Side-chain substitutions in a minibinder against a gammaproteobacterial four helix bundle protein

The site on this four helix bundle protein from Gammaproteobacteria poses a mixed chemical problem. Its largely helical surface sets methionine, aliphatic and aromatic side chains among charged ones, and a binder has to contend with both kinds.

Target sequence: MKFDRMDVWMRAVELSVEAYKYSTKIRDYGFRDQLTRSALSIPSNIAEGVERESIKESINFLSYAKASAGEFYTQVFIGKKAGFLDIDVAERWLQESKEITAILAAIMKKRRQFT

Starting 65-residue minibinder: MEEMSEEEEFIGAFIFLEAALEILADEESSVEEAKRRVSEAFEKFRGSRIARIFYNLVMRYLEER

The binder meets the target through helices 1 and 3. All structures and outcomes here are computed predictions for the interface, not measurements. Each design is made from and compared with the parent, the best design so far.

1. F14T+I53Y+E64Y changes both contacting helices. Binder Phe14 lies against target Ser16, Tyr20, Thr36 and Leu40, Ile53 against target Ala47 and Glu48, and Glu64 against target Phe3. The predicted outcome for binding is a large decline. No reliable bound arrangement emerges, so the cause cannot be assigned, and the parent stays.

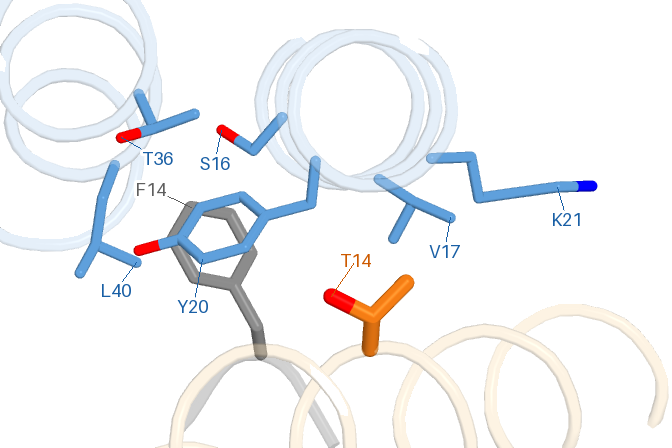
F14T near target Ser16, Tyr20, Thr36 and Leu40, with the old side chain gray, the new one orange and target residues blue. Throughout, dashed lines are the polar contacts of just the one model drawn; the text counts only contacts that most of the models share.

2. Y61W enlarges a helix 3 aromatic that rests on target Met6 and Met10. Predicted binding moves sharply downward. The variant cannot be placed with confidence, so contacts offer no explanation, and the starting design remains the parent.

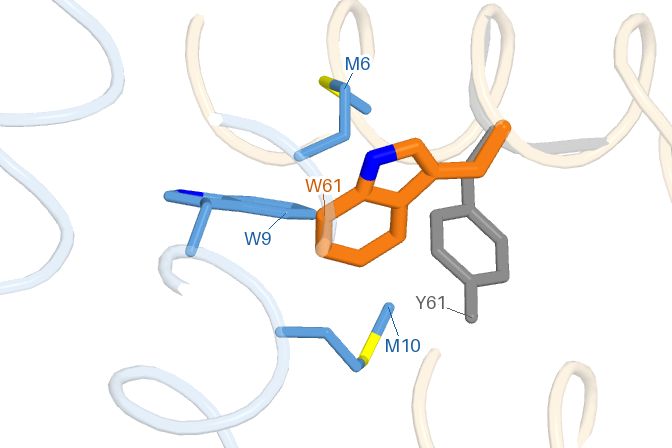
Y61W laid onto the parent's pose, beside target Met6, Trp9 and Met10.

3. F14V+E18A shortens two helix 1 residues: Phe14, on the target patch around Tyr20 and Leu40, and Glu18, which touches target Val17 and forms a salt bridge with target Lys21. Predicted binding is better than the parent's. Val14 meets target Val17, Tyr20 and Leu40, while Ala18 keeps only target Val17. Smaller nonpolar groups may seat the helix well enough to offset the lost salt bridge. Both substitutions are carried forward.

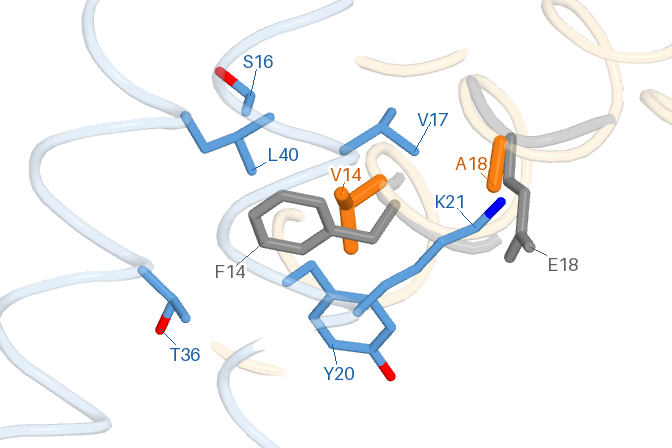
F14V+E18A with target Val17, Tyr20, Lys21 and Leu40.

4. E7P+L57G replaces binder Glu7, salt-bridged to target Arg37, and Leu57, nestled among target Met6, Trp9, Ala47 and Val50. The pair is predicted to harm binding and is dropped. Pro7 makes no lasting contact, Gly57 only grazes target Met6 and Trp9, and the binder shifts. Lost contacts may be responsible, although proline and glycine also tend to destabilize helices.

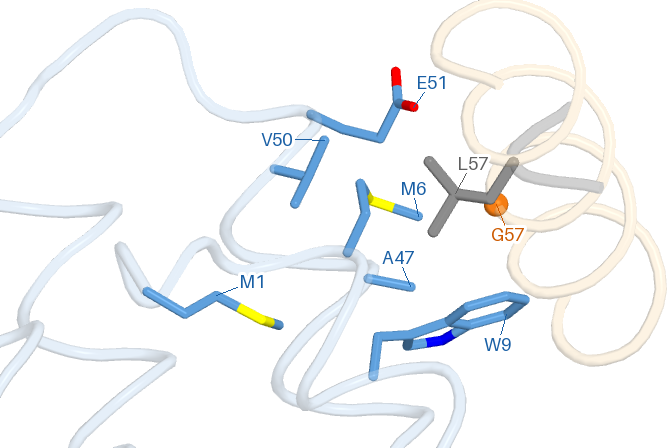
L57G with target Met6, Trp9, Ala47 and Val50.

5. Y61W is now made in the parent carrying Val14 and Ala18, where Tyr61 still covers target Met6 and Met10. Modelled recognition of the target improves, and Trp61 is kept. It touches the same methionines, whose flexible side chains may mould to the broader ring. The contrast with design 2 suggests that this benefit depends on how helix 1 sits.

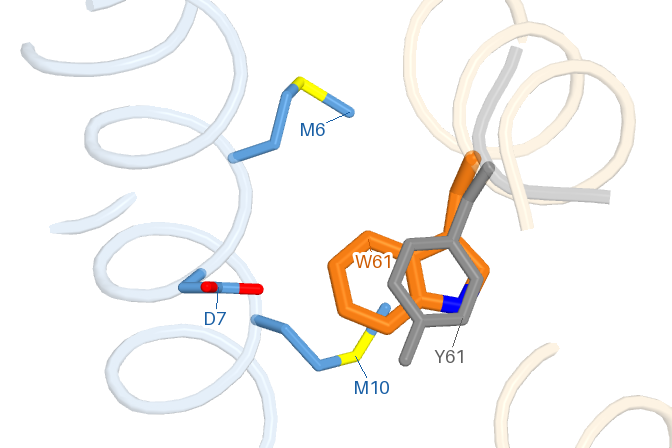
Y61W with target Met6, Asp7 and Met10.

6. A13S+R65F alters binder Ala13, which brushes target Leu40, and the terminal Arg65, which pairs with target Asp7. The computed result is a steep decline in binding, and the parent stands. Loss of the salt bridge is a possible cause, but there is no dependable structure, and the serine's effect is not isolated.

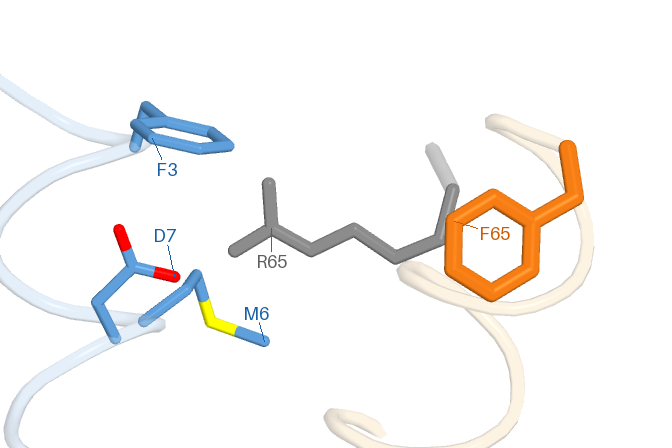
R65F laid onto the parent's pose, near target Phe3, Met6 and Asp7.

7. V14K+F54M+W61Y replaces binder Val14, on target Val17, Tyr20 and Leu40; Phe54, on target Trp9, Leu40, Pro43, Ser44 and Ala47; and Trp61, on target Met6 and Met10. The predicted direction for binding is strongly downward, and none is kept. In a shifted pose, Lys14 retains only target Leu40, Met54 only target Ser44 and Ala47, and Tyr61 meets target Met10 and Glu14. Thinner nonpolar packing on both helices is the likely cost.

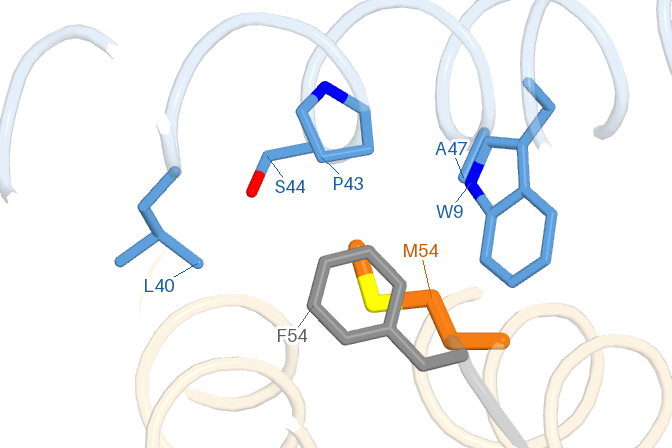
F54M with target Trp9, Leu40, Pro43, Ser44 and Ala47.

8. F10I+L17M+R60K changes binder Phe10, against target Thr36, Arg37 and Leu40; Leu17, against target Val13; and Arg60, against target Met6. Expected binding is far worse than that of the parent, which is retained. Ile10 touches target Tyr20 and Leu40, Met17 adds target Trp9, and Lys60 skims target Met6 and Glu51. Binder Leu57 also leaves target Met6, so poorer coverage of that methionine may contribute.

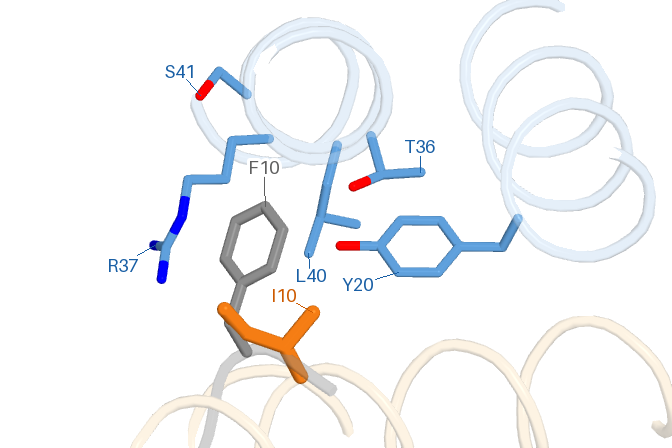
F10I with target Tyr20, Thr36, Arg37 and Leu40.

9. V14T+L57K puts polar groups in place of binder Val14, on target Val17, Tyr20 and Leu40, and Leu57, on target Met6, Trp9, Ala47 and Glu51. The pair is computed to be very harmful to binding and is discarded. No trustworthy pose results, but burying a hydroxyl or a charge against mostly nonpolar groups is plausibly costly.

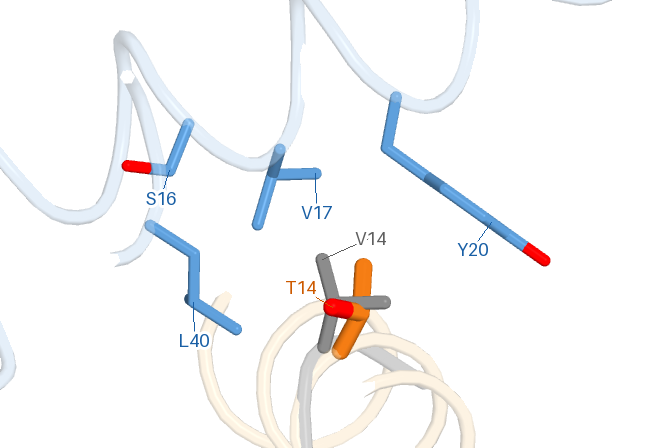
V14T laid onto the parent's pose, near target Val17, Tyr20 and Leu40.

10. V14L adds one carbon to the binder side chain facing target Val17, Tyr20 and Leu40. Predicted recognition is far poorer than in the parent, so valine stays. The bound arrangement is uncertain, but because leucine is also nonpolar, size or shape probably matters here.

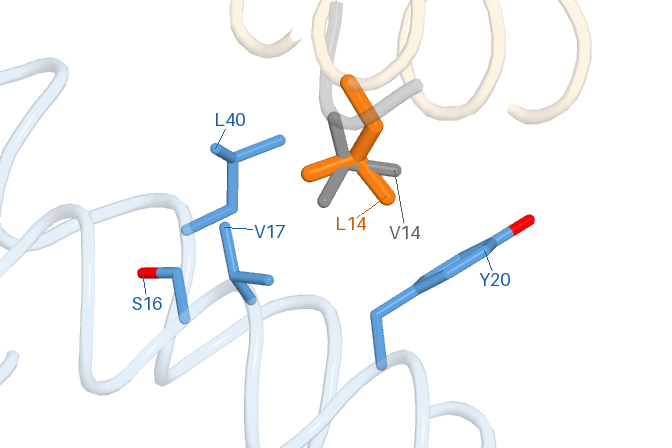
V14L with target Ser16, Val17, Tyr20 and Leu40.

11. I50N+E64D alters two lightly engaged helix 3 residues, Ile50 near target Ser44 and Glu64 near target Lys2 and Met6. The modelled outcome is a large decline in binding, and neither is adopted. The complex has no well-defined pose, and such faint original contacts do not explain the loss.

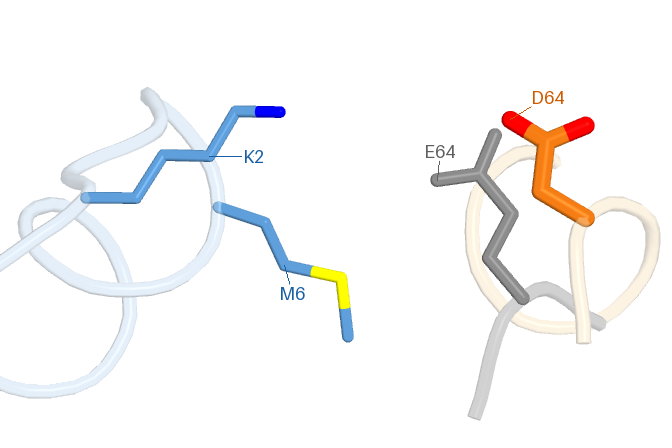
E64D with target Lys2 and Met6.

12. I50L+N56R replaces binder Ile50, at the edge of target Ser44, and Asn56, which has no consistent target contact. Predicted binding moves upward, and both enter the parent. Leu50 settles against target Ser44, and Arg56 forms a salt bridge with target Glu51. Closer packing, charge pairing or both could account for the gain.

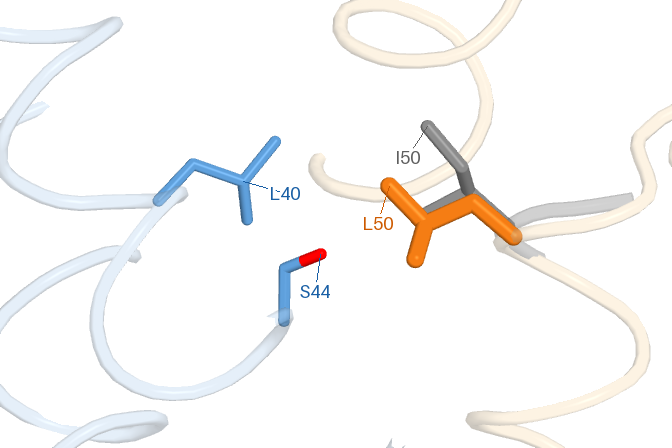
I50L with target Leu40 and Ser44.

13. A18Y+W61V enlarges binder Ala18, on target Val17, and shrinks Trp61, on target Met6 and Met10. Computed binding is far worse than the parent's, and the pair is set aside. Without a reliable structure, crowding at helix 1 and lost cover over the methionines remain conjectures.

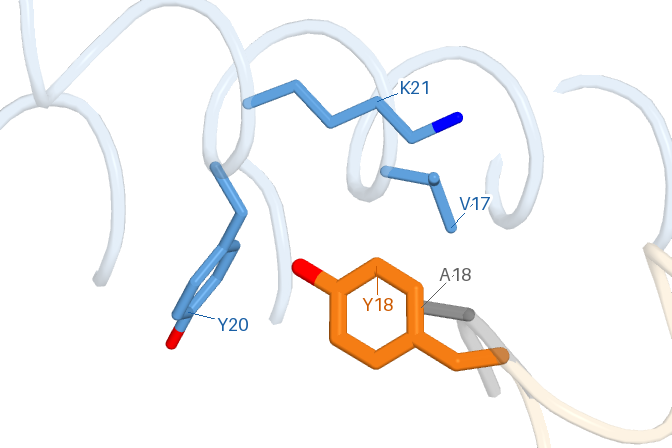
A18Y with target Val17, Tyr20 and Lys21.

14. V14F+W61Y restores the starting residues in place of binder Val14, now on target Tyr20 and Leu40, and Trp61, on target Met6 and Met10. The reversion is predicted to be very damaging to binding and is not kept. Tyr61 holds both methionines, but Phe14 touches only target Tyr20, Ala18 loses target Val17, and binder Glu64 approaches the like-charged target Asp4. The phenyl ring may prop helix 1 away, although its effect is not isolated.

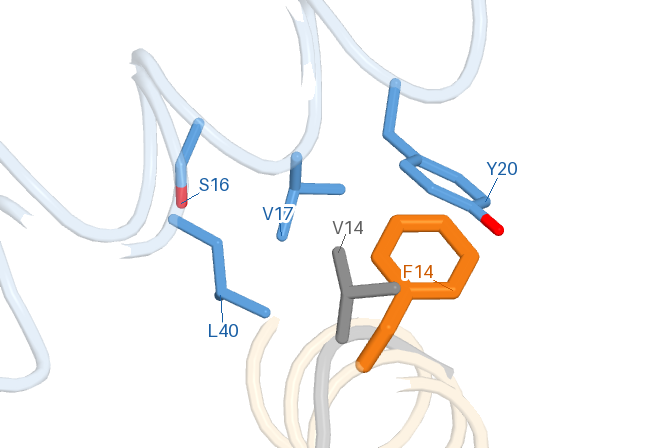
V14F with target Ser16, Val17, Tyr20 and Leu40.

15. L57Q introduces an amide where binder Leu57 contacts target Met6, Trp9, Ala47, Val50 and Glu51. Expected recognition is much poorer, and leucine remains. No convincing pose is found; this mostly nonpolar pocket probably cannot repay the cost of stripping water from glutamine.

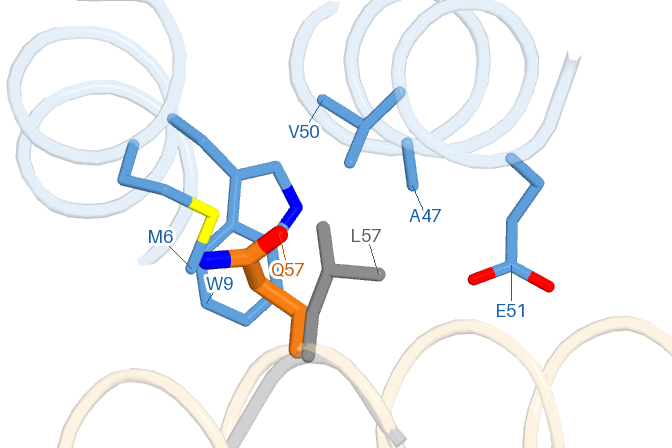
L57Q laid onto the parent's pose, among target Met6, Trp9, Ala47 and Val50.

16. V58L lengthens a helix 3 residue that just reaches target Trp9. The predicted outcome for binding is a decline, so the parent is unchanged. Leu58 makes fuller contact with that tryptophan, which leaves the loss unexplained and shows that more contact need not help.

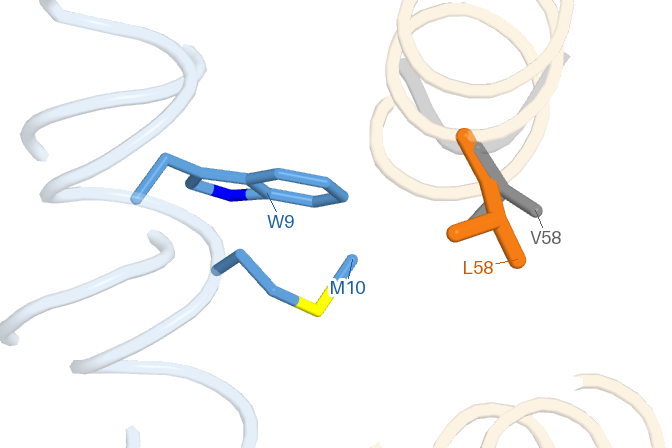
V58L with target Trp9 and Met10.

17. F10D+L17S+I53M replaces binder Phe10, now on target Leu40 alone; Leu17, on target Val13; and Ile53, on target Ala47 and Glu51. The direction of predicted binding is upward, and all three are kept. Asp10 retains target Leu40, Ser17 meets target Trp9 and Val13, and Met53 stretches across target Ser44, Ala47, Glu48 and Glu51. Binder Leu21 trades target Val17 for Met10, and Val58 gains target Trp9. Methionine's reach or a less bulky helix 1 may help, but no single substitution can be credited.

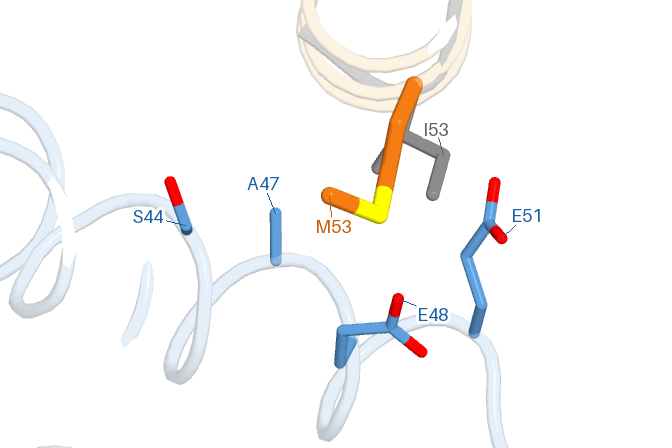
I53M with target Ser44, Ala47, Glu48 and Glu51.

Design 17 is the best overall, with a confidently modelled interface and far better predicted binding than the start. It carries F10D+F14V+L17S+E18A+I50L+I53M+N56R+Y61W.

Final sequence: MEEMSEEEEDIGAVIFSAAALEILADEESSVEEAKRRVSEAFEKFRGSRLARMFYRLVMRWLEER

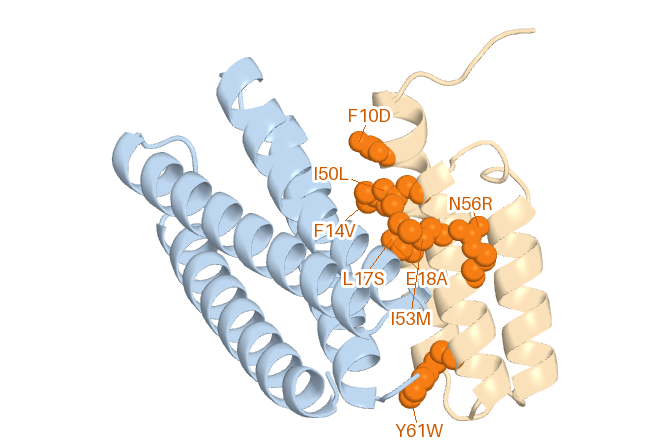
The final complex, with the target pale blue, the binder pale orange and side chains that differ from the start as orange spheres.

The predictions favor a nonpolar core on binder helix 3. Phe54 spans target Trp9, Leu40, Pro43, Ser44 and Ala47, while Leu57 fills the pocket by target Met6, Trp9 and Val50. Trp61 finishes against target Met1, Phe3 and Met6, and is favored only after helix 1 acquires Val14 and Ala18. Those compact residues suit the target surface around Val17 and Tyr20.

Around this core, the predictions favor binder Leu50 and Met53 along the target helix bearing Ser44, with binder Arg49 and Arg56 pairing with target Glu48 and Glu51. Binder positions 10 and 17 accept small polar residues, at least alongside Met53. The predictions disfavor glycine or polar residues at binder position 57, anything larger than valine at 14 and leucine at 58, and, on the evidence of combined substitutions only, giving up the aromatic rings at 54 and 61.